# Nanobody substitutions against a Brevundimonas winged helix-turn-helix protein

The surface covered by the nanobody took in one face of a helix near the target's N-terminus, a helix end and loop further along the chain, and the C-terminal residues. The target was a winged helix-turn-helix domain-containing protein from Brevundimonas, possibly just one domain of it. All structures and binding outcomes here came from computation, and none from experiment.

Target sequence: MASLPSNSSVVAAKEHLLSGNPLTRMEALVLFGCSNLPEVIFELKRDGYHVTKKNVAYAAAMARINQHAVLKPPANLPIREITFTEYRVSQ

Starting nanobody (VHH, 113 residues): DVQLVESGGGLVQPGGSLRLSCAASESISSVYVLAWYRQGPGEQRELVAVIFRSGRINYADSVKGRFTISRDNAKNMVYLLMSNLRPEDTAVYYCNRGNRRPWGQGTQVTVSS

The predicted pose of the binder on its target:
């Protein structure tokens, strides 16, 4: 891997959120390589940003991932019933 | 905290250009994110453009290729150069540190023939 700062994934996830885009843990991991989205959210709140959240289905997050990738879940995964917390910087 | 004051709005014809200015009360060299938002009549406030301390820039799809955000750290200014303006660009424009309260008064841009 190229020599990147140790928090490059955190920076990318922050910039995504600060650009007005929603983000779930699944998207943070798959698209940005960020395994600790709760820490990113904590840092944003500490820095004075208002972050809202709602539950969204796995299928909805998967649809956003699949604009960039090919994610095919196992047939026995109930993707319409499993949910993730979606975060957004708002006001 | 850093206060941001918008100016430079006005009435322009379709296809025209306008530069908005955002004056900061303190140094912006260390400010992580600076952005322009707009709110049209009866609409929610939407992000138009963002510039990060790193120099990365993102634009809303509706303004890509027509608007340019920039920052001048020496003058503590953020700019939005708006070109090829259309009636749907009519809005109050706000400068902000990324959806942080308090919001300024904004500057009105009206695009009308």
């Amino acid at each position: 891997m190229a020599s990147l700062p140790s928090n490059s994934s955190v920076v990318a996830a922050k910039e995504h959120l600060l650009s007005g885009n929603p983000l779930t843990r699944m998207e943070a991991l798959v698209l940005f390589g960020c395994s600790n989205l709760p820490e990113v959210i904590f840092e944003l709140k500490r820095d004075g940003y208002h972050v809202t959240k709602k539950n969204v289905a796995y299928a909805a997050a998967m649809a956003r991932i699949n604009q960039h990738a090919v994610l095919k879940p196992p047939a026995n995964l109930p993707i319409r019933e499993i949910t993730f917390t979606e975060y957004r910087v708002s006001q | 905290d850093v206060q941001l004051v918008e100016s430079g709005g006005g009435l322009v014809q379709p296809g025209g250009s306008l530069r908005l200015s955002c004056a900061a009360s303190e140094s912006i060299s260390s400010v992580y994110v600076l952005a322009w938002y707009r709110q049209g009549p009866g609409e929610q406030r939407e992000l138009v453009a963002v510039i990060f301390r790193s120099g990365r820039i993102n634009y809303a799809d509706s303004v890509k290729g027509r608007f340019t955000i920039s920052r001048d750290n020496a003058k503590n200014m953020v700019y939005l150069l708006m070109s090829n303006l259309r009636p749907e660009d009519t809005a109050v424009y706000y400068c902000n540190r990324g959806n942080r309260r308090p919001w300024g008064q904004g500057t009105q841009v009206t695009v009308s023939s």

Numbering is sequential along each chain and follows no antibody scheme. Each mutant was made from the current lead, initially the starting nanobody, and compared with it.

## Asparagine in place of Gly98

Gly98, in the binder's CDR3, only grazed target Tyr49 and Val89. With asparagine there, predicted affinity decreased, and the substitution was dropped. The mutant could not be placed reliably on the target, so the cause was uncertain. A polar amide may have been a poor match for the largely nonpolar surroundings.

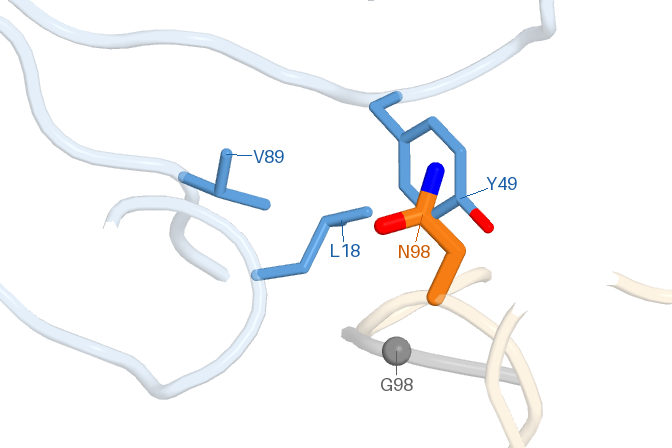
Asparagine in place of Gly98, laid onto the earlier design's pose near target Leu18, Tyr49 and Val89, with the old residue gray, the new one orange and the target's residues blue. Here and below, any dashes link polar atoms that lie close in one sampled model; only those that persist from model to model count as bonds in the text.

## Leucine in place of Gly98

The same glycine, with its faint contacts to target Tyr49 and Val89, was changed to leucine. This was predicted to be neutral and was not kept. Leu98 rested against target Leu18 and the pose shifted, bringing binder Tyr32 against target Val11 and Lys14 and letting the backbone of binder Ser54 hydrogen-bond to target Glu15. Since leucine was tolerated, size alone probably did not explain the asparagine result.

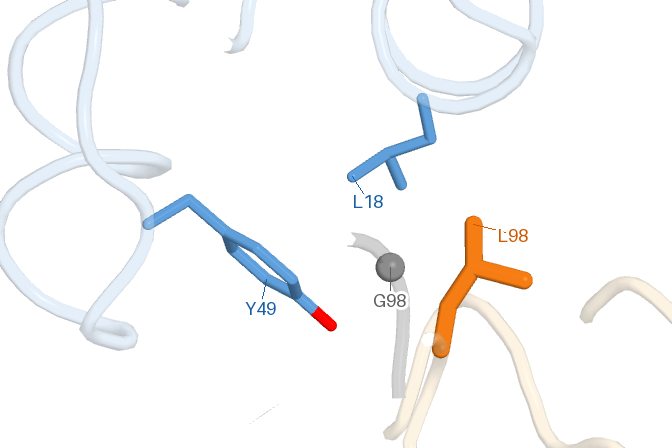
Leucine in place of Gly98, with target Leu18 and Tyr49.

## Histidine in place of Arg101

Binder Arg101, in CDR3, had no consistent contact with the target. Histidine left predicted affinity essentially unchanged, and arginine stayed. The new residue found no steady partner either, although binder Tyr32 gained contact with target Lys14. At this stage the position seemed to contribute little.

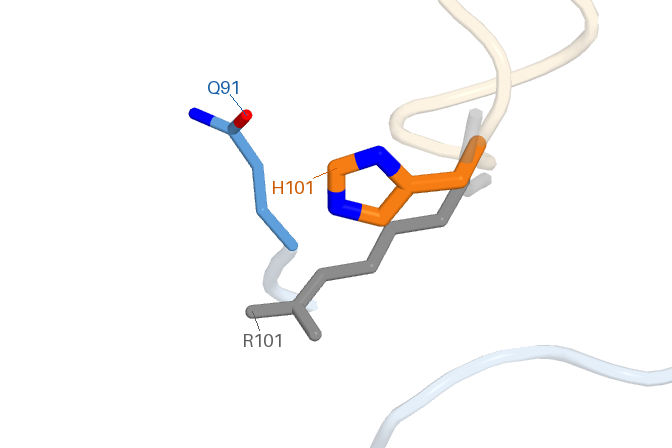
Histidine in place of Arg101, with target Gln91.

## Tyrosine in place of Arg56

In CDR2, binder Arg56 lay against target Glu15 and formed a salt bridge with it. The modelled interaction was about as strong with tyrosine, which was not adopted. The ring kept the contact with Glu15 but could not pair with its charge, suggesting that the salt bridge was dispensable.

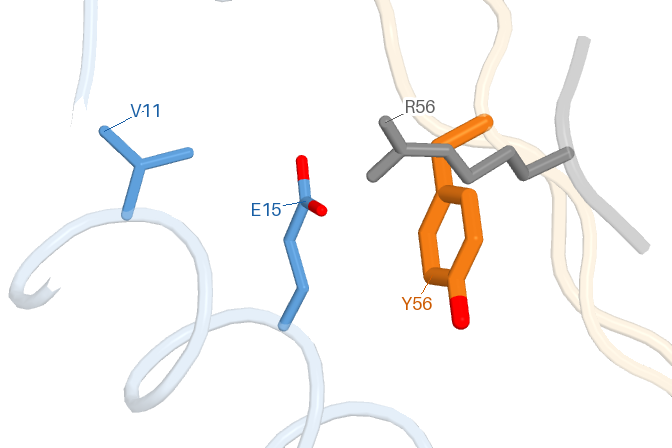
Tyrosine in place of Arg56, with target Val11 and Glu15.

## Alanine in place of Val33

Binder Val33, in CDR1, sat against target Leu18. Trimming it to alanine gave a predicted gain, and this mutant became the current lead. Ala33 only brushed Leu18, but its neighbour Tyr32 now met target Lys14 and Glu15 and hydrogen-bonded to the backbone of target Val11. The smaller side chain probably let CDR1 settle more closely against the helix.

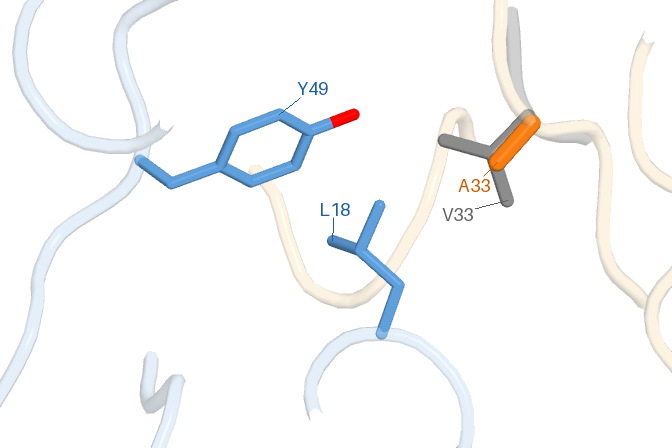
Alanine in place of Val33, with target Leu18 and Tyr49.

## Leucine in place of Asn99

Binder Asn99, in CDR3, hydrogen-bonded to the backbone of target Val89 and touched Ser90. With leucine, predicted affinity increased sharply, and the substitution joined Ala33 in the current lead.

Leu99 gave up the hydrogen bond and nestled against target Val89 and Gln91. Binder Arg101 reached target His50, and framework Arg45 now bonded to target Gln91 through its backbone instead of its side chain. Binder Tyr32 exchanged its Val11 hydrogen bond and Glu15 contact for a hydrogen bond to target Asp47. Burying a nonpolar side chain beside Val89 was likely worth more than the amide's bond, for which water could compete.

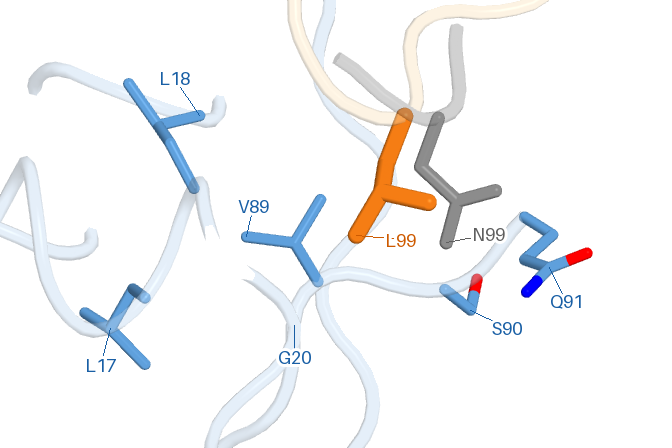
Leucine in place of Asn99, with target Leu17, Leu18, Gly20, Val89, Ser90 and Gln91.

## Valine in place of Leu99

Binder Leu99, lying against target Val89 and Gln91, was shortened to valine. The result was a large predicted loss, so leucine remained. No dependable pose emerged for the mutant. Nonpolar character was apparently not enough: valine is shorter and branches next to the backbone, and may have failed to reach the surface that leucine covered.

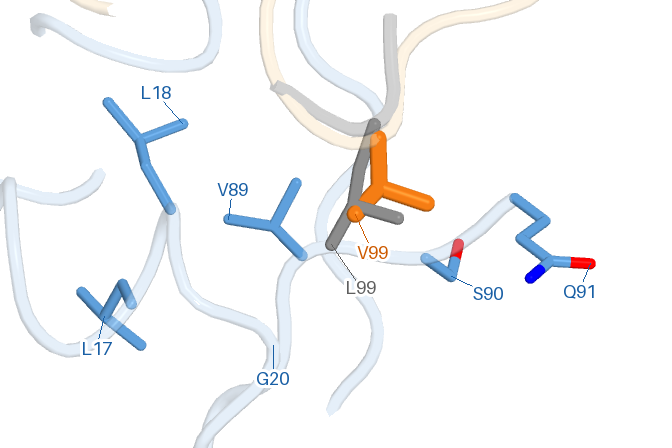
Valine in place of Leu99, with target Leu17, Leu18, Gly20, Val89, Ser90 and Gln91.

## Threonine in place of Arg97

Binder Arg97, in CDR3, used its backbone to hydrogen-bond to target Tyr49. Threonine was predicted to be strongly deleterious and was discarded. That bond survived, but binder Arg45 and Arg101 lost their hydrogen bonds to target Gln91, and Arg101 also left target His50. The side chain of Arg97 may therefore have acted indirectly, by supporting the shape of the loop.

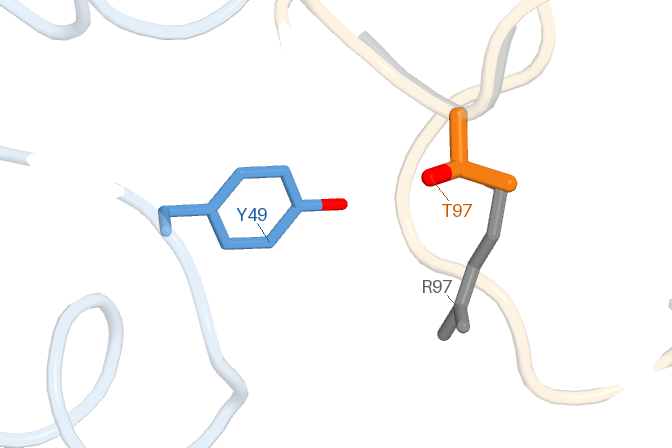
Threonine in place of Arg97, with target Tyr49.

## Asparagine in place of Tyr32

Binder Tyr32, in CDR1, contacted target Lys14, Leu18 and Asp47, with a hydrogen bond to Asp47. Asparagine made no appreciable difference to predicted affinity, and the current lead stood. Asn32 only skimmed those residues, so the ring's contacts seemed to matter less than their extent suggested.

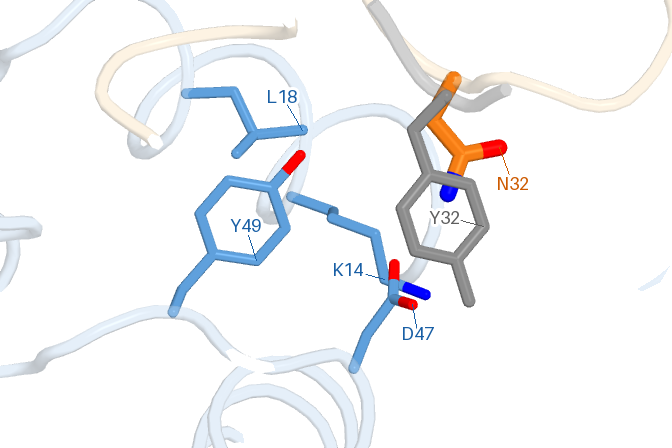
Asparagine in place of Tyr32, with target Lys14, Leu18, Asp47 and Tyr49.

## Glutamate in place of Tyr32

The same tyrosine, spanning target Lys14, Leu18 and Asp47, was replaced with glutamate. The change was predicted to be neutral and was not carried forward. Glu32 lay against Lys14 and Leu18, with its negative charge close to that of target Glu15. The positive Lys14 may have offset the repulsion, or the position may simply have been permissive.

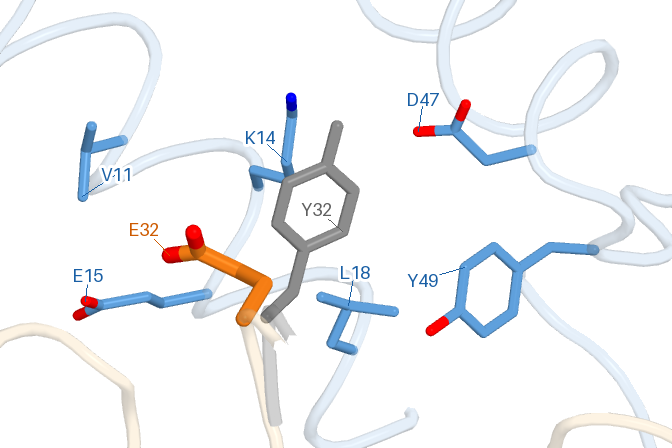
Glutamate in place of Tyr32, with target Val11, Lys14, Glu15, Leu18, Asp47 and Tyr49.

## Histidine in place of Arg100

Binder Arg100, in CDR3, hydrogen-bonded to the backbone of target Asp47 and leaned on Tyr49. With histidine the modelled interaction held steady, and arginine was retained. His100 preserved both contacts and added one with target Gly48. A hydrogen-bond donor with a flat group to set against the tyrosine seemed sufficient, even without a full positive charge.

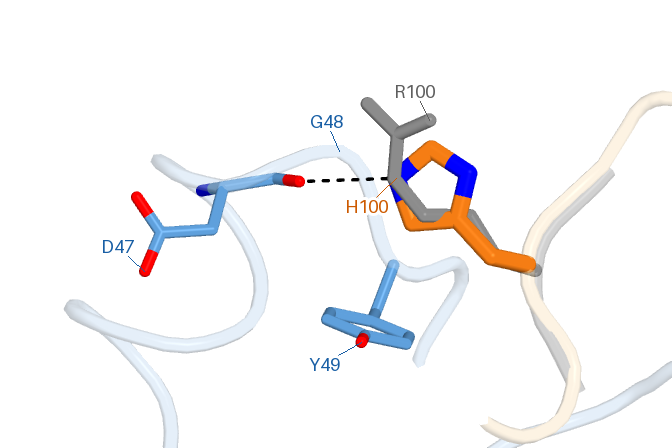
Histidine in place of Arg100, with target Asp47, Gly48 and Tyr49.

## Serine in place of Arg101

In the current lead, binder Arg101 touched target His50 and Gln91 and hydrogen-bonded to the Gln91 backbone. Predicted affinity decreased with serine, which was set aside. Ser101 hardly reached Gln91, and binder Arg45 lost its backbone bond to that residue, although binder Asn58 gained a hydrogen bond to target Ser19. Serine was probably too short to hold the target's C-terminus. The neutral histidine result had come before Leu99, when this position had no steady contact to lose.

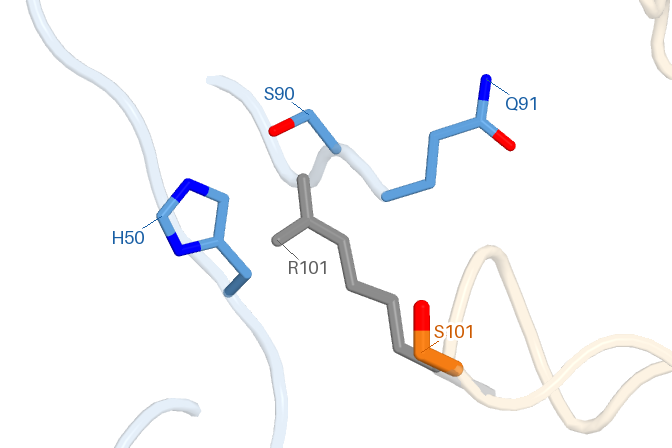
Serine in place of Arg101, with target His50, Ser90 and Gln91.

## Leucine in place of Val50

Binder Val50, in CDR2, made only glancing contact with target Ser19. Leucine brought neither a predicted gain nor a loss, and valine stayed. Leu50 met Ser19 more fully, and binder Asn58 hydrogen-bonded to the same serine. Covering a small polar residue with more hydrocarbon presumably offered little.

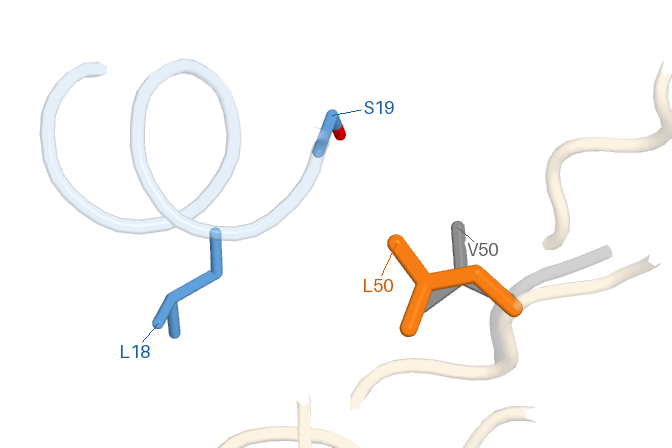
Leucine in place of Val50, with target Leu18 and Ser19.

## Lysine in place of Ser54

Binder Ser54, in CDR2, hydrogen-bonded to target Glu15. The modelled interaction got weaker with lysine, and the mutant was not kept. Despite its positive charge, Lys54 formed no salt bridge with Glu15 and lay against target Val11 instead. The short hydroxyl probably sat at the right distance from the carboxylate, which the long lysine overshot.

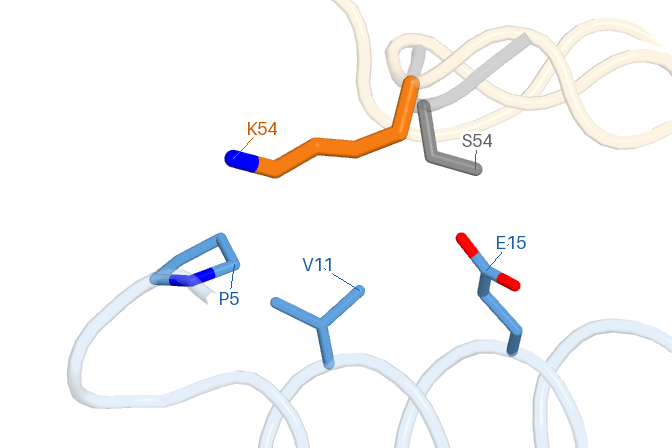
Lysine in place of Ser54, with target Pro5, Val11 and Glu15.

## Tryptophan in place of Arg97

Binder Arg97, whose backbone bonded to target Tyr49, was changed to tryptophan. This gave a predicted loss, and the current lead was unchanged. The backbone bond persisted, so the contacts did not explain the result. With both a small and a bulky replacement disfavored, arginine's charge or flexible length may have been what mattered.

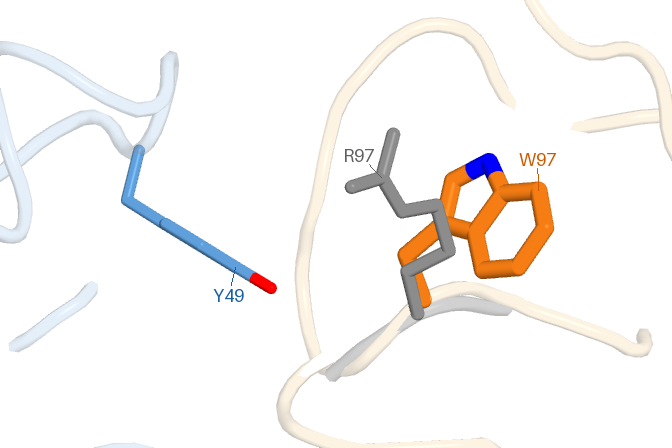
Tryptophan in place of Arg97, with target Tyr49.

## Glutamate in place of Arg100

Glutamate was substituted for binder Arg100, which bonded to the backbone of target Asp47 and rested on Tyr49. Predicted affinity decreased steeply, and the substitution was rejected. The mutant had no trustworthy placement on the target. Unlike arginine or histidine, a carboxylate cannot donate a hydrogen bond to a backbone carbonyl, and it may also have been repelled by Asp47.

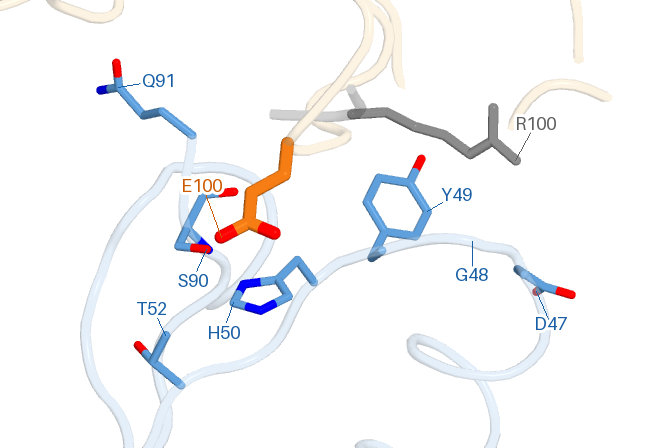
Glutamate in place of Arg100, laid onto the earlier design's pose near target Asp47, Gly48, Tyr49, His50 and Gln91.

## Leucine in place of Phe52

Binder Phe52, in CDR2, lay against target Glu15. Leucine was predicted to be beneficial, and it joined Ala33 and Leu99 in the current lead. Leu52 kept the contact, while the backbones of binder Arg53 and Ser54 gained hydrogen bonds to Glu15. Binder Tyr32 reached target Val11 and lost its bond to Asp47, and the salt bridge from binder Arg56 disappeared. Removing the ring probably let the CDR2 backbone close around the carboxylate.

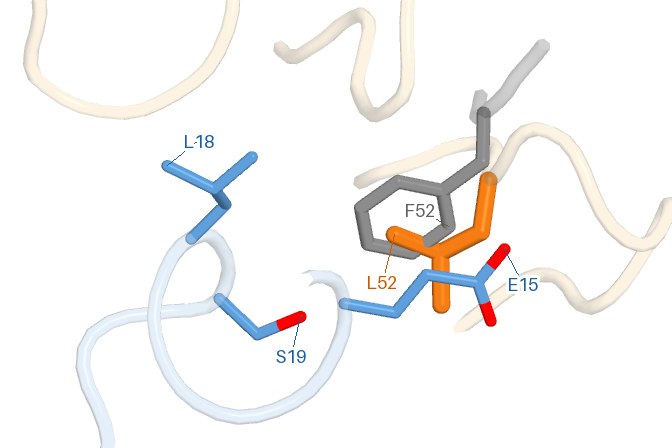
Leucine in place of Phe52, with target Glu15, Leu18 and Ser19.

## Isoleucine in place of Leu52

Binder Leu52, in contact with target Glu15, was swapped for its isomer isoleucine. The modelled interaction got much weaker, and leucine was kept. Ile52 touched target Val11 instead. Binder Tyr37, Leu47 and Leu99 gained contacts around target Leu18 and Ser19, but binder Tyr32 lost its contact with Val11 and its bond to Lys14, and binder Arg45 its bond to Gln91. Branching next to the backbone may have disturbed the seating of CDR2, with effects across the interface.

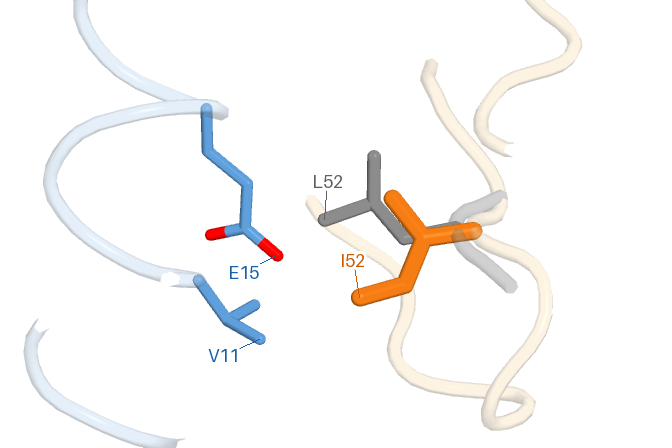
Isoleucine in place of Leu52, with the old binder laid onto the new pose, near target Val11 and Glu15.

## The best design and what the predictions favored

The best design carried alanine in place of Val33, leucine in place of Phe52 and leucine in place of Asn99. Its predicted affinity was far higher than that of the starting nanobody, and its modelled interface was of moderate confidence.

Final nanobody: DVQLVESGGGLVQPGGSLRLSCAASESISSVYALAWYRQGPGEQRELVAVILRSGRINYADSVKGRFTISRDNAKNMVYLLMSNLRPEDTAVYYCNRGLRRPWGQGTQVTVSS

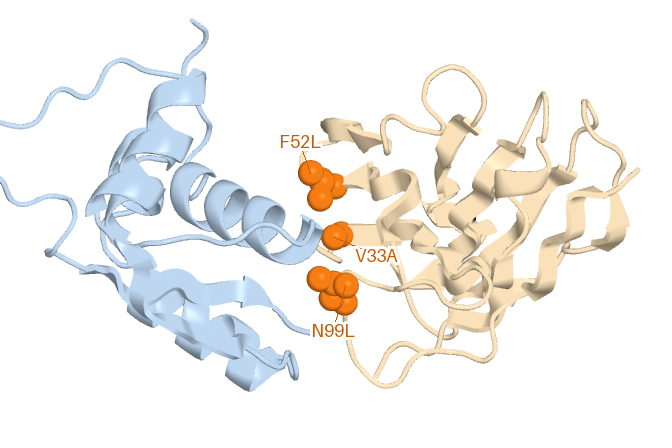
The whole final complex, with the target pale blue, the binder pale orange and the side chains that differ from the start as orange spheres.

The predictions favored a firm hold on the target's C-terminus, with binder Leu99 against Val89 and Gln91 and a long donor, Arg101, reaching His50, Ser90 and Gln91. Framework Arg45 and Trp103 also met Gln91. Around target Asp47 and Tyr49, they favored arginine or histidine at binder position 100 and arginine at 97.

Along the target's helix, modest side chains did best in the models: alanine at binder position 33 beside Leu18, and leucine at 52 and serine at 54, where CDR2 offered backbone and hydroxyl hydrogen bonds to Glu15. Binder positions 32, 50 and 56 tolerated the substitutions tried.

The predictions argued against β-branched residues at binder positions 52 and 99, a negative charge at 100, threonine or tryptophan at 97, asparagine at 98, lysine at 54, and a short side chain at 101 once Leu99 was present.